The surface this nanobody covers on its target, phosphoribosylpyrophosphate synthetase from Marinilabiliaceae, spans several strands, a neighbouring helix and nearby loops. It combines hydrophobic side chains with charged ones and exposed backbone groups. All structures and binding outcomes here are computed, with none measured in a laboratory.

Target sequence, possibly a single domain: MDTLSEAINTLIKEGFDENFRATEECVEALSSKKKYAPDALTIVKSYRFEGPTDPADEMVCFAIKANDGIKGTLVMSFNSEHSQAIETIQKIPGRI

Starting binder sequence: EVQLVESGGGLVQAGGSLRLSCVASGIPEMSLFLAWYRQPPGNERDWVATILRDRTFYADSVKGRFTVSRDNAKNTLYLQMNSLEPEDTATYYCWDYEEVIWGQGTLVTVSS

Folding the sequences together gives this model.
């Protein structure tokens, strides 16, 4: 994967077509409006990229599977001071 | 291939200290987004601490007692555990959010 857009498009084709966002309290699926506790989710793939406007701003795209079978992506910036969601994102487990 | 190997676990008395290490191999640079988890006997794996580049985050139960850090030259993640309590007894795992891999775990037993 050379770009964030390529990673997202590939993941959508693999069935990861939901868009997840982390709040201070939960992870929300933006299409279905469902809310998940972090431990109801599993990180199954990860891709890191340079930021779209500043190459020093790194981003990661997580491919996430929920325990109800929903699959989606969650994109975060490593340098965002507004990443209040980090405390929530870091609680999402990996596959054992 | 990419592997994480934890070490430094053992038996320690309450009030004691241990430092855990997690060495990454099979990659040229250690990932920026790493964490420690622990699994108490008979329980699920719980988050302990995270390091994201230079930022650190801690579970409430370990704040002030545990310190996560990294040595990039050695591709090693550390967890300094002080003022240990019996409730800290668990298998400790390192987790790499970017490579999406777990270590094999190292057992910490805190006796009263």
């Amino acid at each position: 994967m050379d770009t964030l857009s390529e990673a997202i498009n590939t993941l959508i084709k693999e069935g990861f077509d939901e868009n997840f966002r982390a709040t201070e309290e939960c992870v929300e699926a933006l299409s279905s409006k469902k809310k998940y506790a972090p431990d109801a989710l599993t990180i199954v793939k990860s891709y890191r990229f340079e930021g779209p406007t500043d190459p020093a701003d790194e981003m990661v795209c997580f491919a996430i599977k929920a325990n109800d079978g929903i699959k989606g992506t969650l994109v975060m910036s490593f340098n965002s001071e507004h990443s209040q969601a980090i405390e929530t994102i870091q609680k999402i487990p990996g596959r054992i | 291939e990419v592997q994480l190997v934890e070490s430094g676990g053992g038996l320690v008395q309450a009030g004691g200290s241990l430092r855990l290490s997690c060495v990454a191999s099979g990659i040229p640079e250690m990932s920026l987004f790493l964490a420690w988890y622990r699994q108490p006997p008979g329980n699920e794996r719980d988050w302990v601490a995270t390091i994201l580049r230079d930022r650190t985050f801690y579970a409430d139960s370990v704040k002030g007692r545990f310190t996560v850090s990294r040595d990039n030259a050695k591709n090693t993640l550390y967890l300094q555990m002080n003022s240990l309590e019996p409730e800290d007894t668990a298998t400790y795992y390192c987790w790499d959010y970017e490579e999406v891999i777990w270590g094999q775990g190292t057992l910490v037993t805190v006796s009263s």

Numbering runs sequentially along each chain, without an antibody scheme. The binder uses its three variable loops, CDR1 to CDR3, and part of its framework. Each trial is compared with the working design, the best so far.

Problem: Does L32I with V100E favour binding or disfavour it?

Solution: The pair strongly disfavours predicted binding. In CDR1, Leu32 rests against target Arg48 and Phe78, while Val100 in CDR3 lies along the target strand from Ile43 to Ser46. The variant cannot be placed reliably. Altered branching or the added charge could be responsible, but neither is tested alone.

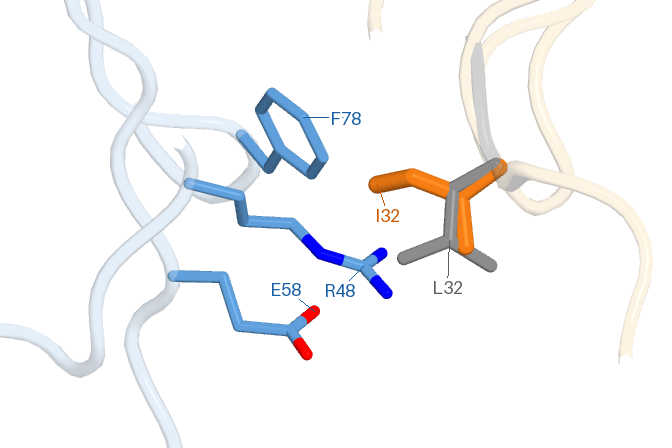
L32I overlaid on the earlier pose near target Arg48, Glu58 and Phe78, with the old side chain gray, the new one orange and target residues blue. Each close-up shows one of several predicted models, with close polar atoms joined by dashes; the text follows the consensus of the predictions, so the two can differ.

Problem: Does V100S push affinity up or down?

Solution: Up, the prediction says. Binder Ser100 gives up some of valine's packing but still meets target Lys45 and gains hydrogen bonds to Ser46, including its backbone. A small hydroxyl seems to suit this strand, even though binder Leu32 loses target Arg48 and binder Arg53 loses its salt bridge to target Glu58. V100S joins the working design.

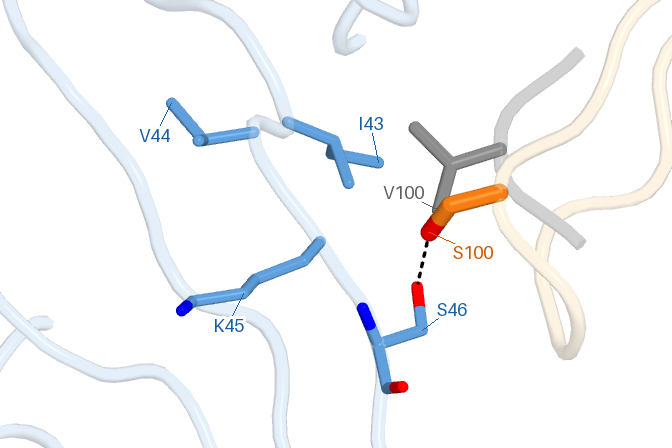
V100S beside target Ile43, Val44, Lys45 and Ser46.

Problem: Does Y97F leave binding unchanged?

Solution: Yes, predicted binding is about the same. This CDR3 ring keeps its contacts with target Ile43, Phe62 and Gln90, and its backbone still bonds to Ser46. The lost hydroxyl's hydrogen bond to the Gln90 backbone appears dispensable in this setting. The working design retains Tyr97.

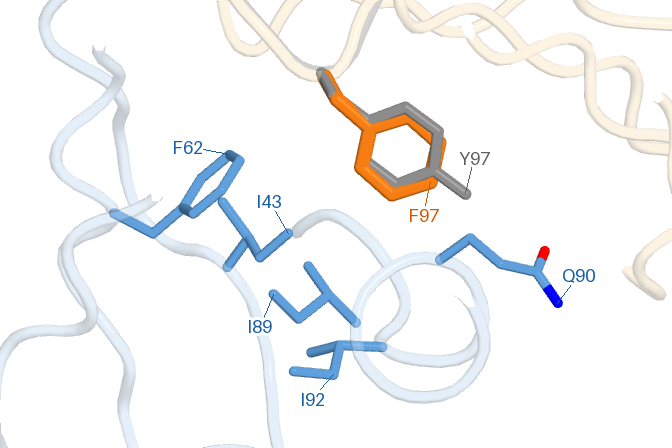
Y97F among target Ile43, Phe62 and Gln90.

Problem: Does the S31D variant show enhanced affinity over the working design?

Solution: No, predicted affinity is greatly diminished. Ser31 in CDR1 only grazes target Arg48. Aspartate might seem a natural partner for that positive charge, yet no dependable complex emerges. The contacts do not explain why.

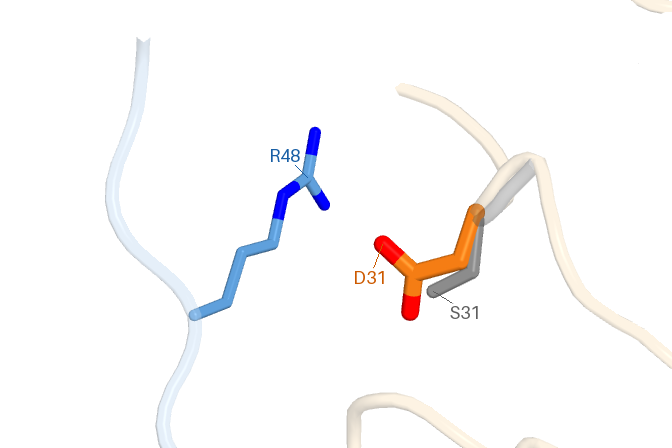
S31D overlaid on the earlier pose beside target Arg48.

Problem: True or false: F57Q would favour binding to the target.

Solution: False; it is predicted to disfavour binding. Phe57 in CDR2 leans on Ile86 and Glu87 of the target helix, whereas glutamine only brushes Glu87 and Gln90. A polar amide is probably a poorer cover for the target's hydrophobic Ile86.

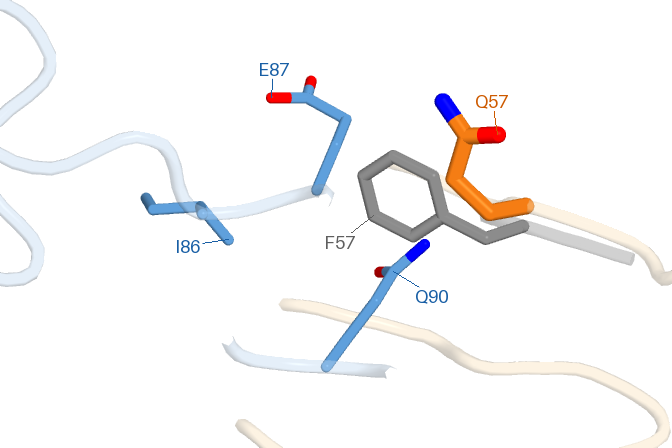
F57Q beside target Ile86, Glu87 and Gln90.

Problem: Could R53L with S100Y weaken the interaction?

Solution: Yes, it likely weakens it greatly, and the model finds no convincing arrangement. Leucine cannot make the side-chain hydrogen bonds available to binder Arg53, which bonds to the target's Ala56 backbone. Tyrosine puts a bulky ring where binder Ser100 bonds to target Ser46. Either mutation could account for the loss.

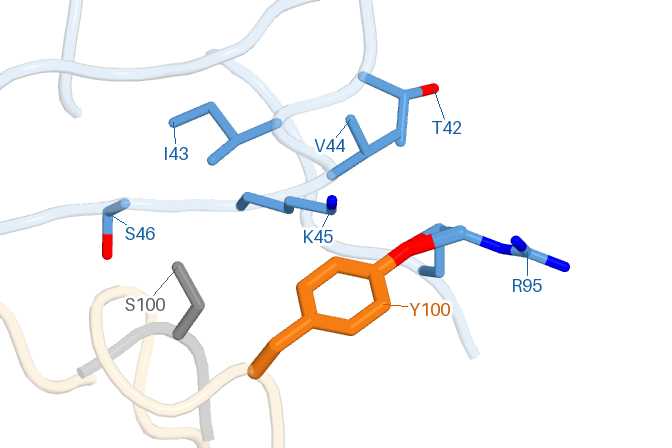
S100Y near target Ile43, Lys45, Ser46 and Arg95.

Problem: Does E98N favour binding or disfavour it?

Solution: It disfavours computed binding by a wide margin. Glu98 in CDR3 forms a salt bridge with target Arg48, though it also sits near the like-charged Glu58. Asparagine hydrogen-bonds to Glu58 and touches target Val60 and Phe78, but loses the bridge, while binder Glu29 comes near another negative charge, target Glu50. The salt bridge apparently matters more than relieving the original repulsion.

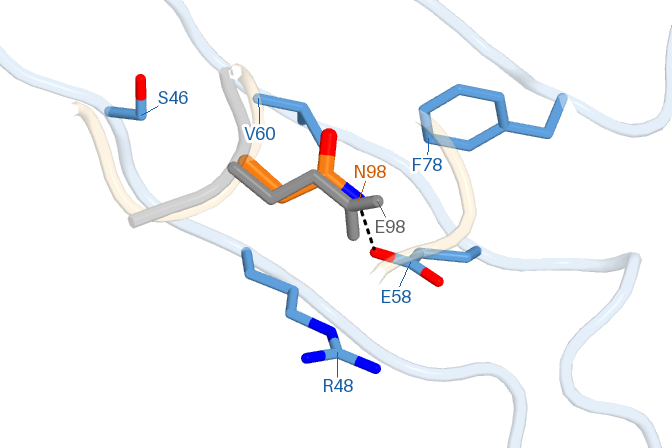
E98N among target Arg48, Glu58, Val60 and Phe78.

Problem: In your opinion, does R55F move affinity up or down?

Solution: Far down, by prediction. Arg55 in CDR2 has only a glancing contact with target Ile86, yet the phenylalanine variant has no trustworthy placement. So slight a contact does not explain so large a loss.

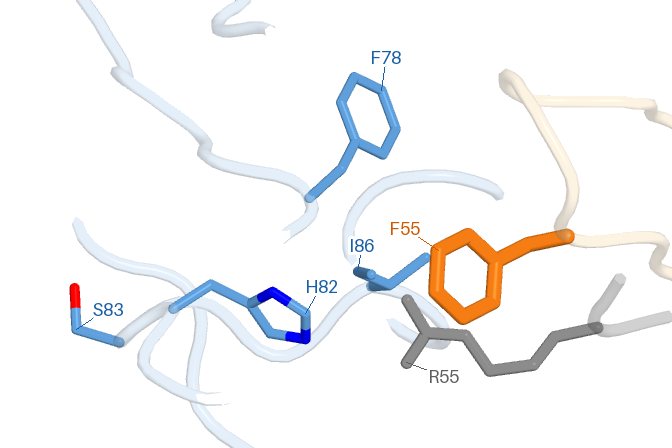
R55F near target Phe78, His82, Ser83 and Ile86.

Problem: Does T50L with L52M leave binding unchanged?

Solution: No, modelled binding falls steeply, leaving the complex uncertain. In CDR2, Thr50 hydrogen-bonds to target Gln90 and Leu52 sits against target Ile86. Leucine removes the threonine hydroxyl, and methionine adds length next to the helix. Lost bonding and crowding are both plausible, and this trial cannot separate them.

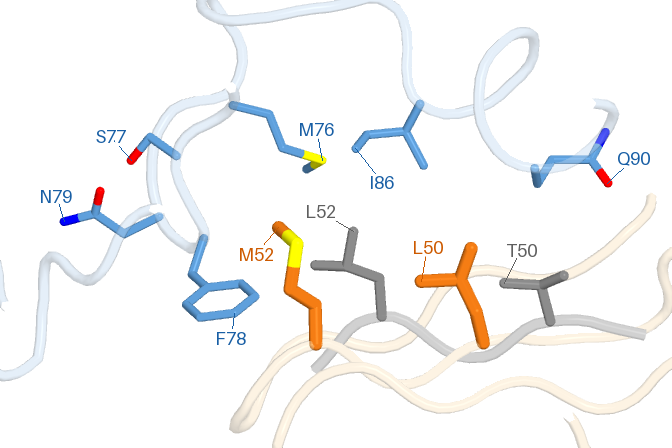
T50L and L52M near target Phe78, Ile86 and Gln90.

Problem: Does the F57M variant show enhanced affinity?

Solution: Yes, predicted affinity is enhanced. Binder Met57 preserves the contacts with target Ile86 and Glu87 and also reaches Gln90. Glutamine is flexible too but fares worse, suggesting that this helix suits a chain both flexible and hydrophobic. F57M is carried forward alongside V100S.

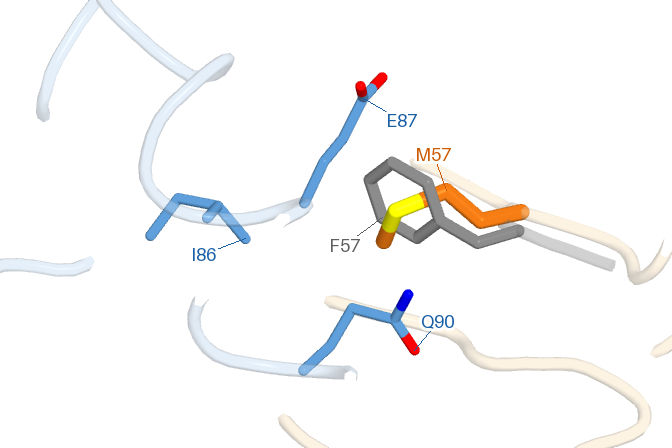
F57M beside target Ile86, Glu87 and Gln90.

Problem: True or false: relative to the working design, R55K would favour binding.

Solution: False; predicted binding is essentially unaffected. Binder Arg55 now forms a salt bridge with target Glu87, and touches Ser83 and hydrogen-bonds to its backbone. Lysine keeps only the bridge, so positive charge may be enough here. Arg55 stays.

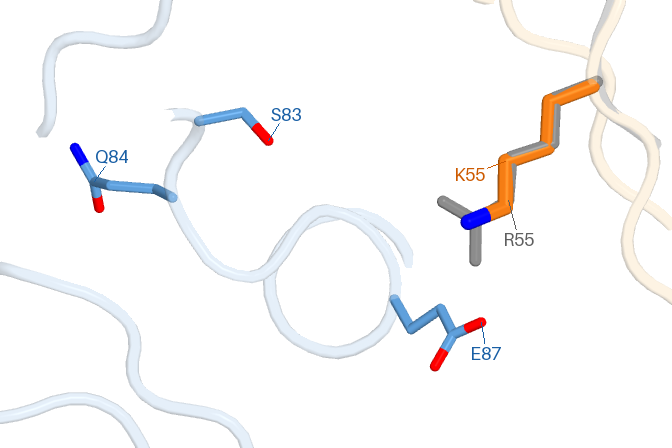
R55K near target Ser83, Gln84 and Glu87.

Problem: Could F33I weaken the interaction with the target?

Solution: Yes, a severe weakening is expected. Phe33 in CDR1 nestles among target Phe62, Met76, Phe78, Ile89 and Gln90. With isoleucine, the binder's position becomes uncertain. Though hydrophobic, the smaller branched chain probably cannot fill the space a flat ring occupies.

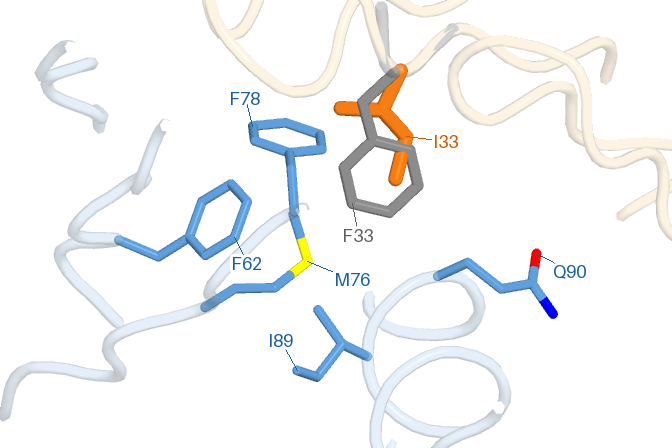
F33I among target Phe62, Met76, Phe78, Ile89 and Gln90.

Problem: Does Y97L favour binding or disfavour it?

Solution: It heavily disfavours predicted binding, and no reliable complex results. Binder Tyr97 lies against target Ile43, Phe62 and Gln90 and bonds to the Gln90 backbone. Leucine removes both ring and hydroxyl, so hydrophobicity alone seems insufficient.

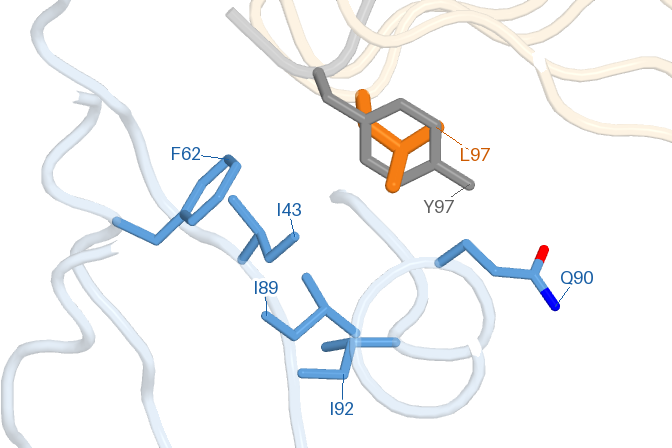
Y97L among target Ile43, Phe62 and Gln90.

Problem: With Met57 now in the binder, does Y97F leave binding unchanged?

Solution: No, computed binding drops sharply, and the binder cannot be placed with confidence. The mutation again removes the hydroxyl that bonds to the target's Gln90 backbone. Only F57M distinguishes this from the earlier neutral trial, so the effect seems to depend on context, though the contacts do not show how.

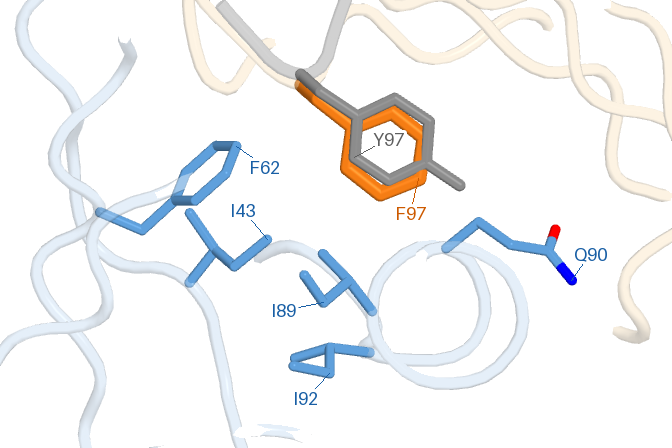
Y97F near target Ile43, Phe62, Ile89 and Gln90.

Problem: Does the F33W variant show enhanced affinity over the working design?

Solution: No, modelled affinity is much diminished. Binder Trp33 meets the same target residues as phenylalanine, and binder Tyr37 even gains a hydrogen bond to the target's Gln90 backbone. These contacts do not explain the loss. Taken with F33I, it suggests a site particular about size and shape.

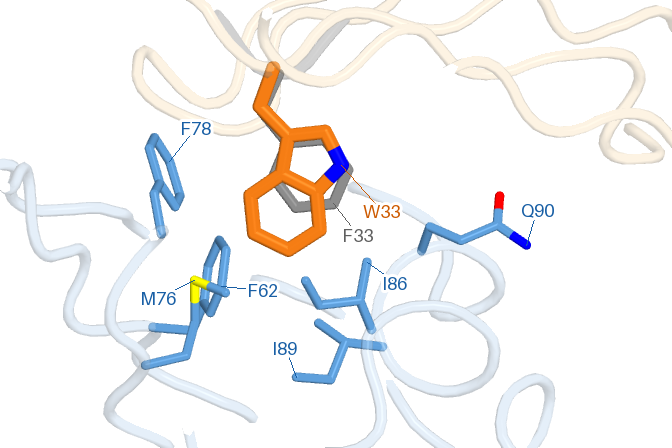
F33W among target Phe62, Met76, Phe78, Ile89 and Gln90.

Problem: True or false: I27L would favour binding.

Solution: False; expected binding is about the same. Ile27 in CDR1 merely skims target Arg48, and leucine makes no lasting contact. This peripheral position seems indifferent to the change in branching, and Ile27 remains.

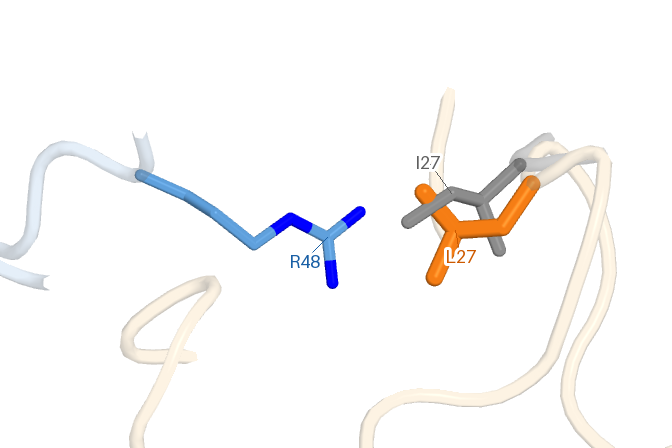
I27L near target Arg48.

Problem: Could R53I with Y97F weaken the interaction?

Solution: Unlikely; the pair is predicted to strengthen it. Binder Arg53 by now only brushes target Ala56 and Phe78, whereas Ile53 settles against Pro55 and Ala56, and binder Leu32 also reaches Pro55. Binder Phe97 keeps the ring contacts without the hydroxyl bond. Since Y97F alone fares badly in this same working design, R53I makes the difference, probably through added hydrophobic packing. Whether Y97F contributes is unknown. Both are carried forward.

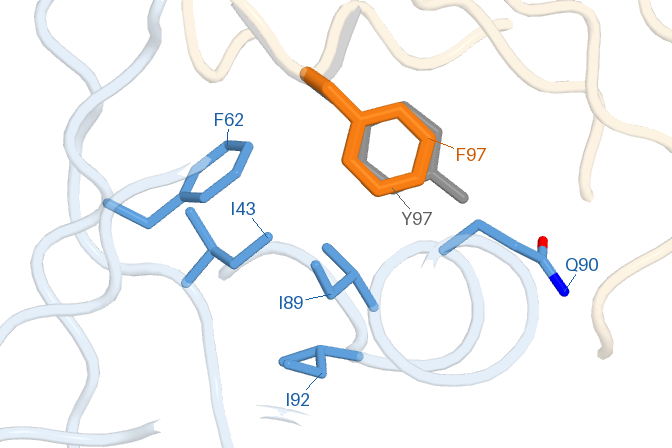
Y97F beside target Ile43, Phe62, Gln90 and Ile92.

Problem: Does R55T favour binding or disfavour it?

Solution: It strongly disfavours predicted binding, leaving no dependable placement. Binder Arg55 here makes only light contact with target Ser83, which cannot explain the drop. Still, lysine is tolerated while phenylalanine and threonine are not, hinting that a long, positive side chain matters.

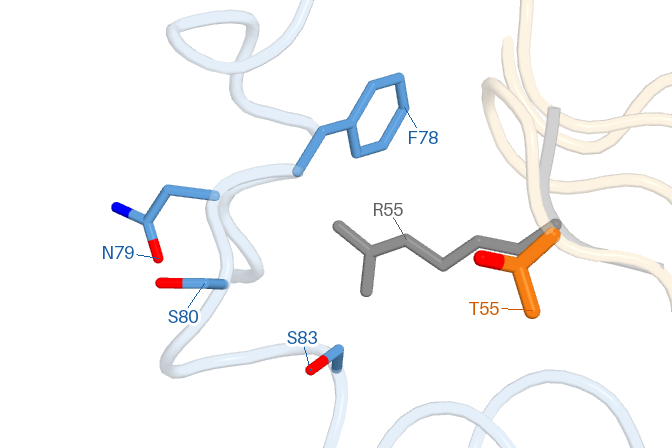
R55T overlaid on the earlier pose near target Phe78, Asn79, Ser80 and Ser83.

The best design overall carries R53I, F57M, Y97F and V100S. It is predicted to bind far better than the start, with a confidently modelled interface.

Final sequence: EVQLVESGGGLVQAGGSLRLSCVASGIPEMSLFLAWYRQPPGNERDWVATILIDRTMYADSVKGRFTVSRDNAKNTLYLQMNSLEPEDTATYYCWDFEESIWGQGTLVTVSS

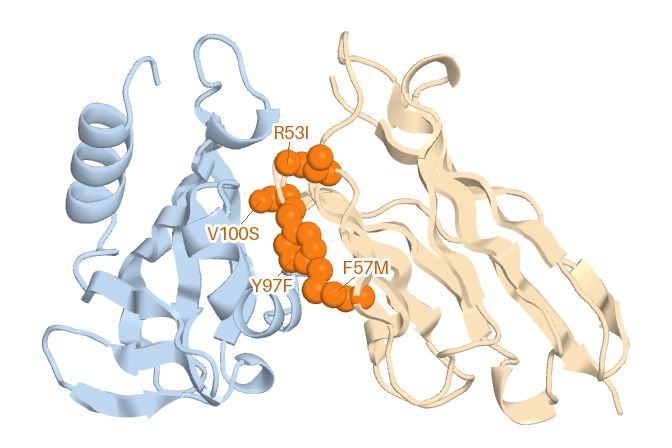
The final complex, with the target pale blue, the binder pale orange and the side chains that differ from the start as orange spheres.

Against this target, the predictions favour a core of phenylalanine at binder position 33 and an aromatic ring at 97, both meeting target Phe62 and Gln90. Whether 97 can do without its hydroxyl depends on the surrounding sequence. Around that core they favour methionine at 57 against the target helix, isoleucine at 53 (tested only with Phe97) against target Pro55 and Ala56, and serine at 100 bonding to target Ser46. They also favour keeping binder Glu98 opposite target Arg48 and a positive side chain at binder position 55.

On the binder, they argue against shrinking or enlarging Phe33, leucine at 97, glutamine at 57, aspartate at 31 and removing the charge at 55 or 98. Leu32, Thr50 and Leu52 seem safest left alone, although they are changed only in paired mutations.